Client: The target is a DUF600 domain-containing protein from Eubacteriales: MYNITQEMKNKIQEMDEKIFKQWDYLKKAIPRIIHWSKKNNCKIYNIECVAQFGMSVDIYIFYKTDKELNIYKESNIIDLTKEAVMNILTEIGYVEEFNDKVRFSFDSDENVQRKYLGNYGLRLHDD

The starting nanobody, numbered sequentially along its chain, is: DVQLVESGGGLVQPGGSLRLSCAASESIASLPRLAWYRQGPGEQRELVAVISIDGLMNYADSVKGRFTISRDNAKNMVYLLMSNLRPEDTAVYYCNRDPDAPWGQGTQVTVSS

A model of the two together, with the target as the first chain:
Amino acid sequence: MYNITQEMKNKIQEMDEKIFKQWDYLKKAIPRIIHWSKKNNCKIYNIECVAQFGMSVDIYIFYKTDKELNIYKESNIIDLTKEAVMNILTEIGYVEEFNDKVRFSFDSDENVQRKYLGNYGLRLHDD
Amino acid sequence: DVQLVESGGGLVQPGGSLRLSCAASESIASLPRLAWYRQGPGEQRELVAVISIDGLMNYADSVKGRFTISRDNAKNMVYLLMSNLRPEDTAVYYCNRDPDAPWGQGTQVTVSS
């Protein structure tokens, strides 16, 4: 039995509490972000979140097609989407609890299917 | 209790890649979190990456952007994909559901020029 010390177990438990709380906020935010995107005619196909122990988070937004992605990148839709996400995170209390250290990445499901054979994990890793 | 067996370690040069695997003896589908830990020479075991039952991920600052955790509930597998490896990543890597659960033997990763 090569168990870790009780002190280290306590530190891991403290970190887990913060991580679970961050995850709870993100799970609440995602449906609201998707709803906003549908209401504003820039429907998001999929959202993935990749966080750090320091409580920053990368939010990956995937549109269905390359065409949609390119159209939105050439318009103000990307900036409006970032603003909507930050407004939602602020409204639910995430920013006050943690921080506003959020980074965005935009891609398409078509690219994930084409380059990564549908494996979103590999797409997130390659970023 | 669920037995977890790590594999996939080895010797690589700096900048290299490895994929670690963790095979579970029983279903992992209901476990609220699974994690990878590592223990370097003369160091205490530390948390590296955590994944939720819903697939949300969280990483140590030192490995973000280089390591990716994933879980495959259908195959009862947990993975750690490691890229751009550095000498300081040299460690025995362990997967576990929580620090109070029984530990496997781990898998050695050595990054050396």

Consultant: All structures and outcomes here are computed predictions, with no experimental confirmation.

Client: The first trial is V50P, in the binder's CDR2, where valine rests against target W23 and F53. What happens?

Consultant: Predicted binding is about the same, so the starting design remains the baseline. Proline keeps target W23 and trades F53 for I19. One compact nonpolar residue seems able to replace another here.

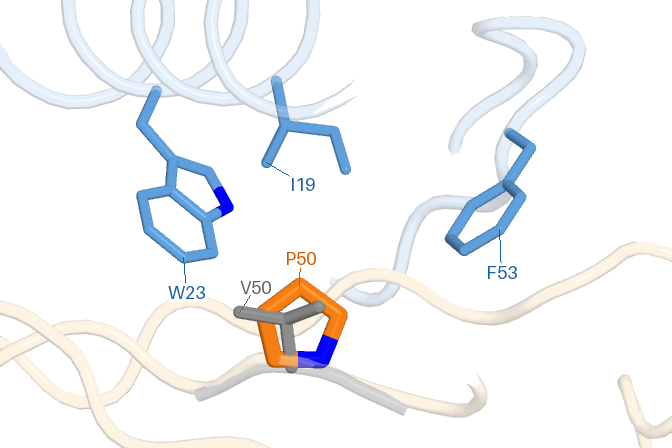
V50P beside target I19, W23 and F53, with the old side chain gray, the new one orange and target residues blue. Each close-up shows one of several predicted models, with close polar atoms joined by dashes; the text follows the consensus of the predictions, so the two can differ.

Client: What about N58H? This CDR2 asparagine lies against target I19, A51, Q52 and F53, and hydrogen-bonds to Q22 and the backbone of Q52 and F53.

Consultant: The modelled interface deteriorates. Histidine retains the bond to target Q22 but loses the backbone bonds and the packing on Q52. Its ring may be too bulky for the space.

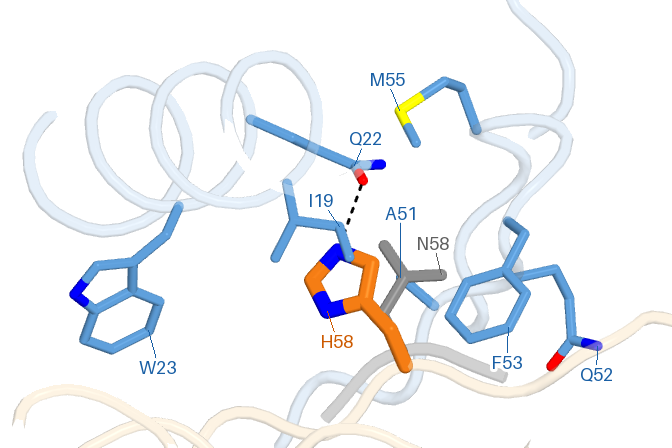
N58H among target I19, Q22, A51, Q52 and F53.

Client: And I51F/N58L? That changes the same asparagine along with binder I51, which only grazes target W23.

Consultant: This is expected to be a far weaker binder, and no reliable bound arrangement emerges. Leucine cannot make asparagine's side-chain hydrogen bonds, and phenylalanine might distort CDR2, but the effects cannot be separated.

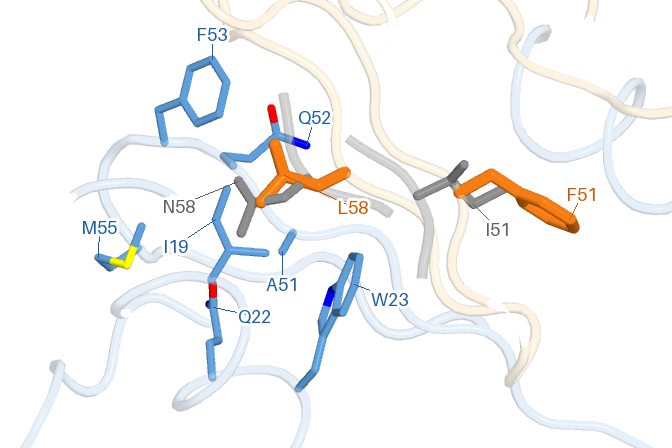
I51F/N58L near target I19, Q22, W23 and F53.

Client: How does L56I fare? The CDR2 leucine leans on target W23 and K27.

Consultant: The modelled interaction holds level, and the baseline stands. Isoleucine keeps target W23 and meets L26 instead of K27, while binder N58 rearranges its hydrogen bonds. Similar size and hydrophobicity probably make the two interchangeable.

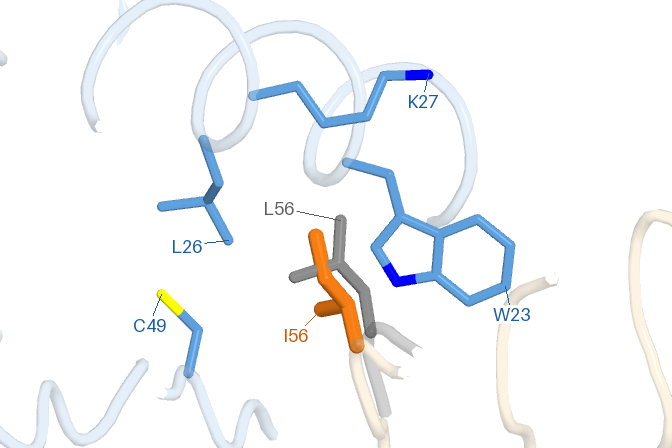
L56I with target W23, L26 and K27.

Client: And L56A, at that same spot against target W23 and K27?

Consultant: It is predicted to impair binding severely. Alanine still touches target W23 but no longer reaches K27, and more distant hydrogen bonds to target Y2 and Q52 disappear. The site apparently needs more hydrophobic bulk than a methyl group supplies.

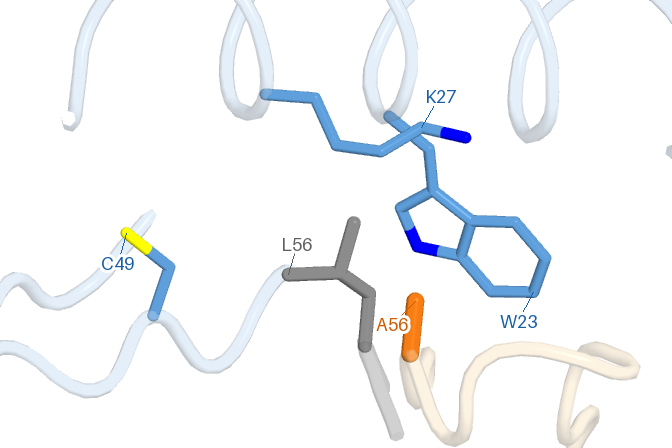
L56A with target W23, K27 and C49.

Client: Next is R33E, in CDR1. The arginine lies on target D16 and F20 and forms a salt bridge with D16.

Consultant: The modelled interaction gets much weaker, with no dependable placement of the nanobody. Glutamate would put a negative charge beside target D16, probably turning attraction into repulsion.

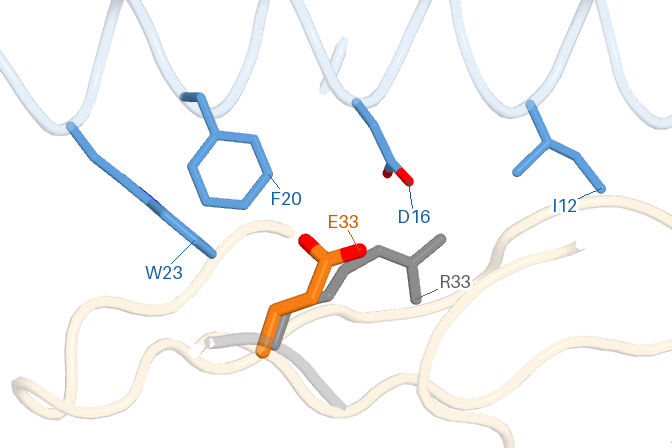
R33E near target I12, D16 and F20.

Client: What does L56Y/Y59G do? Besides the leucine on target W23 and K27, it changes CDR2's Y59, which touches target V50 and makes backbone-to-backbone hydrogen bonds with A51 and F53.

Consultant: Predicted binding falls sharply, and the complex has no trustworthy arrangement. Tyrosine may crowd the leucine's site, or glycine may loosen the backbone pairing, or both.

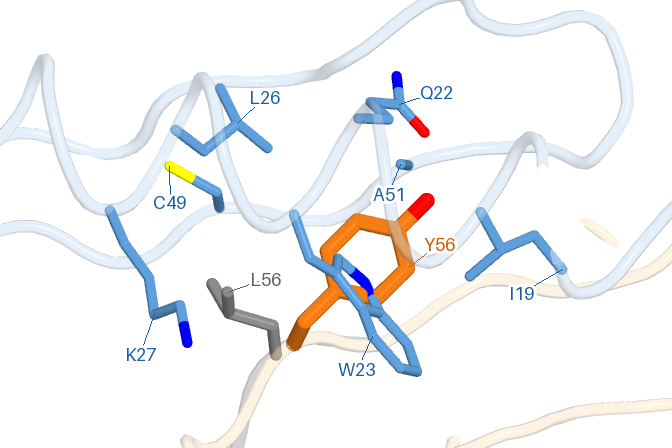
L56Y, with the variant superimposed on the earlier design's pose, near target W23, L26 and K27.

Client: Then R33P/D54K. Binder R33 pairs with target D16, and D54, in CDR2, forms a salt bridge with target K27.

Consultant: The result is expected to be a much weaker binder, again without a credible bound position. Proline removes the charge facing target D16, and lysine sets a like charge near K27. Either could be responsible.

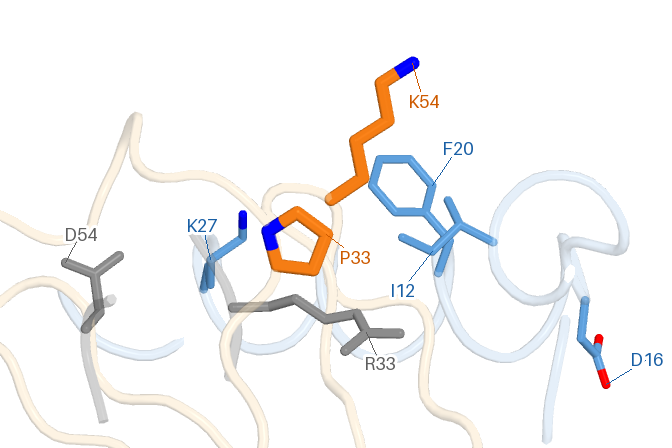
R33P/D54K with target D16, F20 and K27.

Client: What about N58S, replacing the asparagine that bonds to target Q22 and the backbone of Q52 and F53?

Consultant: The modelled interface improves, and this becomes the baseline. Serine gives up those hydrogen bonds, yet nestles against target I19, A51, F53 and now W23. Fitting a tight space seems to matter more here than the bonds do.

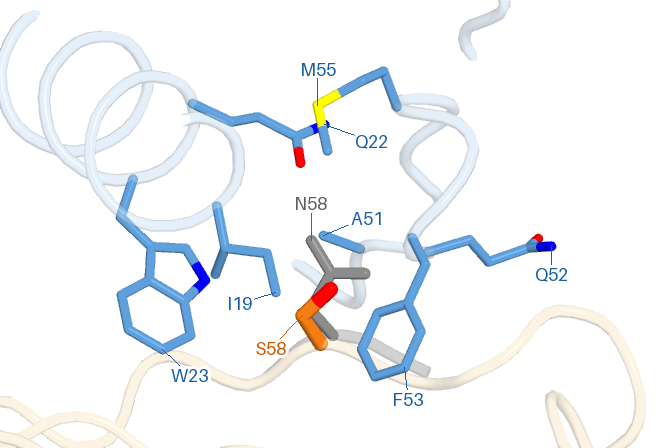
N58S among target I19, Q22, W23, A51 and F53.

Client: On that baseline, how does R33K/Y59G do? The arginine meets target D16 and F20, and the tyrosine lies along target V50, A51 and F53.

Consultant: The pair is predicted to impair binding. Lysine preserves the salt bridge to target D16 and the F20 contact, and glycine keeps the backbone bonds but loses target V50. Reduced packing or a more flexible backbone could explain it, though neither mutation is isolated.

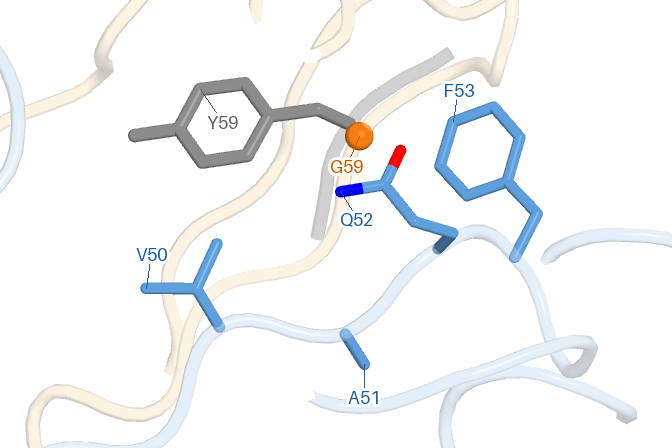
Y59G beside target V50, A51, Q52 and F53.

Client: And D54R, where the aspartate pairs with target K27?

Consultant: The modelled interaction gets weaker. The salt bridge is gone, and arginine hardly reaches target K27, as one might expect between positive charges.

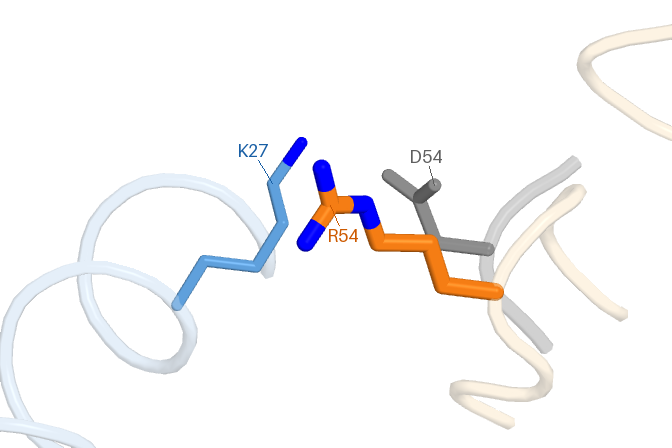
D54R with target K27.

Client: Next, M57R. This CDR2 methionine makes a backbone-to-backbone hydrogen bond with target A51.

Consultant: Predicted binding barely moves, so methionine stays. Arginine makes the same bond, which is probably why the swap is tolerated: the contact runs through the main chain.

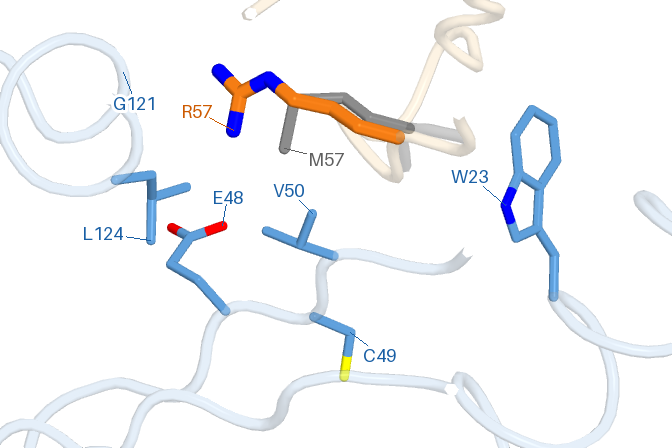
M57R near target W23, C49, V50 and L124.

Client: What of M57L/D100E? It changes that methionine and CDR3's D100, which forms a salt bridge with target K9.

Consultant: Here the modelled interface deteriorates. Leucine keeps the bond to target A51 and adds contacts with W23 and V50, while glutamate keeps the K9 salt bridge. Binder R33 loses its packing on target D16, but the contacts offer no clear explanation.

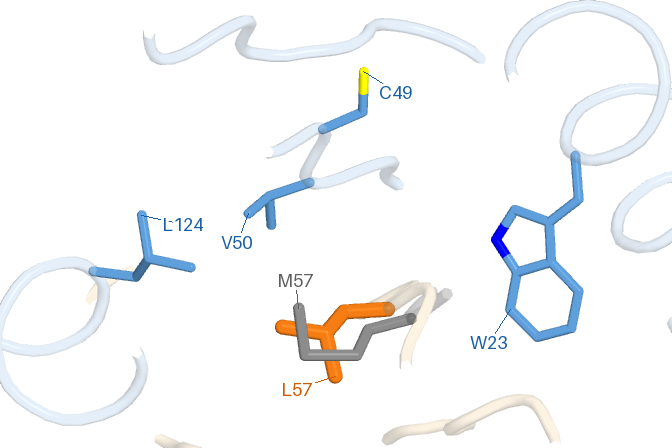
M57L near target W23, C49, V50 and L124.

Client: And S58M/P99L? The serine sits among target I19, W23, A51 and F53, and the CDR3 proline rests on target K9 and I12.

Consultant: This combination is expected to be a far weaker binder. Methionine loses target W23 and reaches Q52 and M55, leucine adds target Q13, and hydrogen bonds elsewhere drop away. Crowding at binder position 58 would fit the earlier trials, but P99L may contribute.

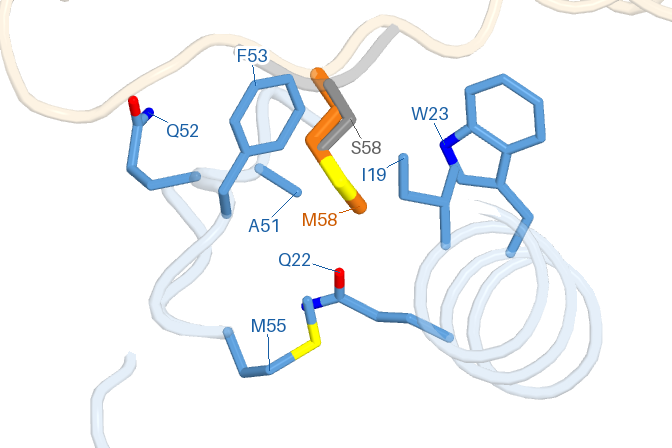
S58M among target I19, W23, Q52, F53 and M55.

Client: How about G55N/Y59H, both in CDR2? The glycine has no consistent target contact, and the tyrosine touches target V50 and pairs with the backbone of A51 and F53.

Consultant: Together they are predicted to improve binding, and they join N58S in the baseline. Asparagine makes no lasting contact either, and histidine keeps the backbone bonds while releasing target V50. Binder D61 shifts a hydrogen bond from target Q52 to the F53 backbone, P99 gains target I4, and an unfavorable approach of binder K64 to target R103 disappears. The nanobody may settle slightly differently, but neither mutation can be credited alone.

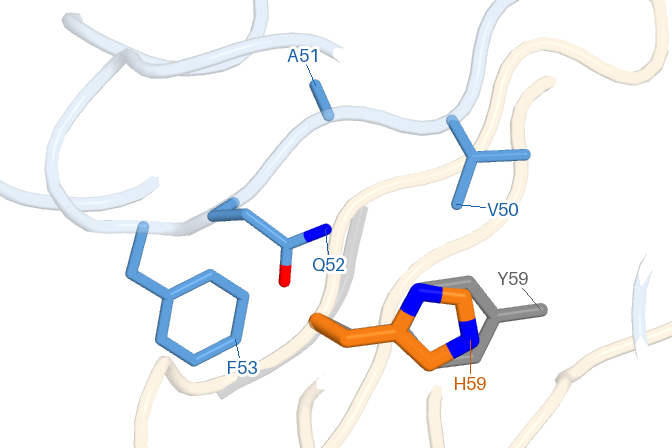
Y59H beside target V50, A51, Q52 and F53.

Client: What does P99Y do, with the proline now against target I4, K9 and I12?

Consultant: The modelled interaction is essentially unchanged, and proline stays. Tyrosine keeps target K9 and I12 and exchanges I4 for T5 and M8. There seems to be room for a ring, without a net benefit.

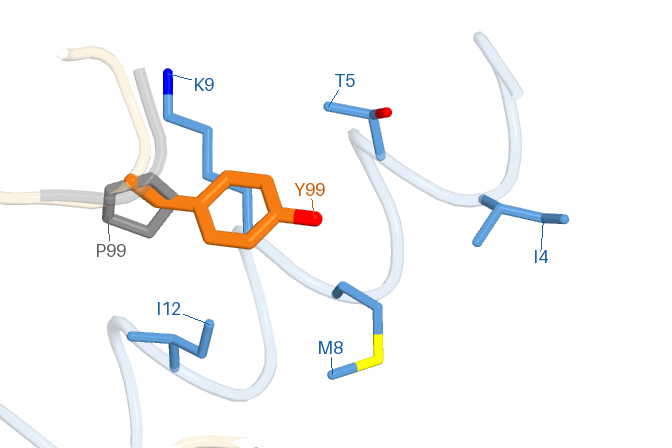
P99Y with target I4, T5, M8, K9 and I12.

Client: Next is S52T/M57I. The CDR2 serine touches target W23, and the methionine, bonded to target A51, also rests on L124 in this baseline.

Consultant: The modelled interface deteriorates badly. Threonine loses target W23 and only brushes F20, while isoleucine keeps the A51 bond but swaps target L124 for V50. Both new residues branch next to the backbone, which might strain CDR2, though their shares are unknown.

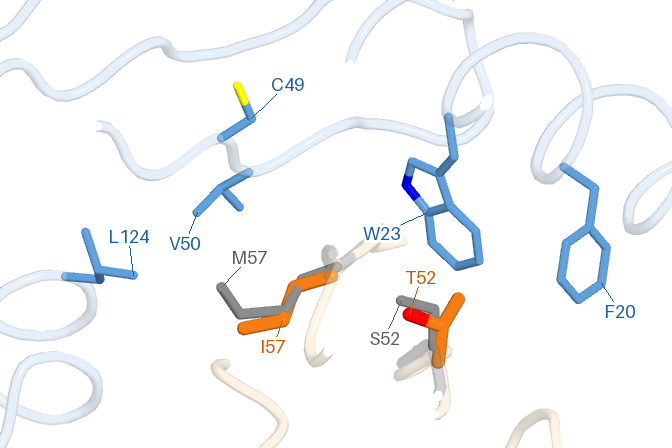
S52T/M57I near target F20, W23, V50 and L124.

Client: And I51V, where the isoleucine just skims target W23?

Consultant: It makes no appreciable difference to predicted binding, so the baseline holds. Valine is equally marginal against target W23, suggesting that a slight trim leaves the interface undisturbed.

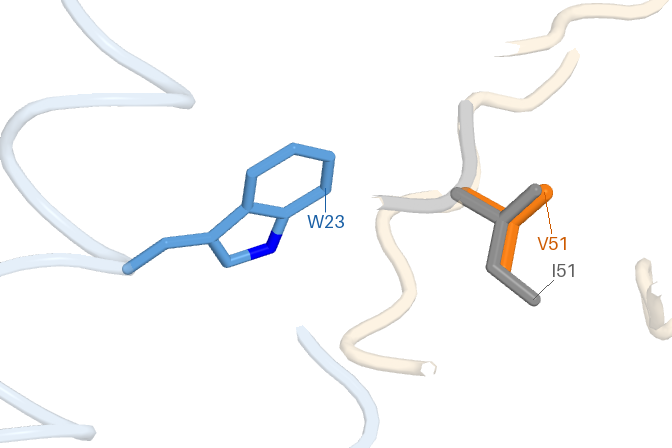
I51V with target W23.

Client: What about S58F, in the serine's niche among target I19, W23, A51 and F53?

Consultant: The modelled interaction gets far weaker. Phenylalanine touches all of those and target Q52, while binder L56 and M57 pick up target C49 and P99 loses target I4. The large ring probably displaces the nanobody, so extra contacts need not mean a better fit.

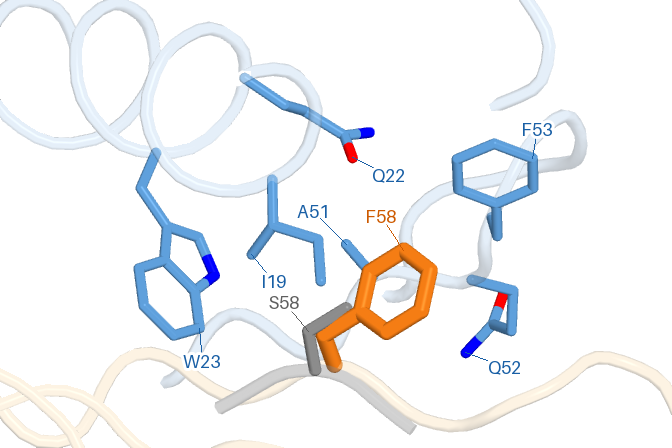
S58F among target I19, W23, A51, Q52 and F53.

Client: Which design comes out best overall?

Consultant: The one carrying G55N/N58S/Y59H. It is expected to be a much stronger binder than the starting design, and its interface is predicted with confidence.

Its sequence is: DVQLVESGGGLVQPGGSLRLSCAASESIASLPRLAWYRQGPGEQRELVAVISIDNLMSHADSVKGRFTISRDNAKNMVYLLMSNLRPEDTAVYYCNRDPDAPWGQGTQVTVSS

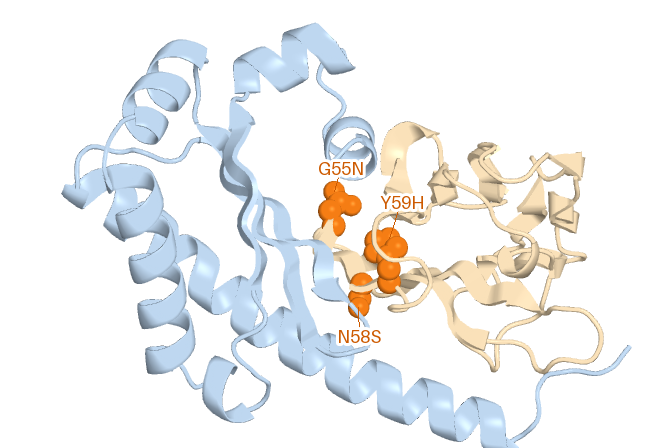
The final complex, with the target pale blue, the binder pale orange and side chains that differ from the start as orange spheres.

Client: So what does this target want from a binder?

Consultant: The predictions favor a CDR2 that fits closely against target I19, W23 and F53, with binder positions 57 and 59 pairing through their backbones with target A51 and F53. Binder position 58 does best with a small serine, and 56 with a medium aliphatic residue, leucine or isoleucine. Histidine at 59 is favored together with asparagine at 55.

They also favor complementary charges: binder R33 opposite target D16, and D54 opposite K27. Binder D100 and K64 pair with target K9 and D58, and framework residues cover target I4, M8, I12 and H125, though these contacts are not tested individually. Binder positions 50, 51, 57 and 99 each tolerate a substitution without gain.

The changes to avoid, on these predictions, are bulk at binder position 58, shrinking 56 to alanine, and reversing the charge at 33 or 54. Glycine at 59 and threonine at 52 also warrant caution, although they appear only alongside other mutations.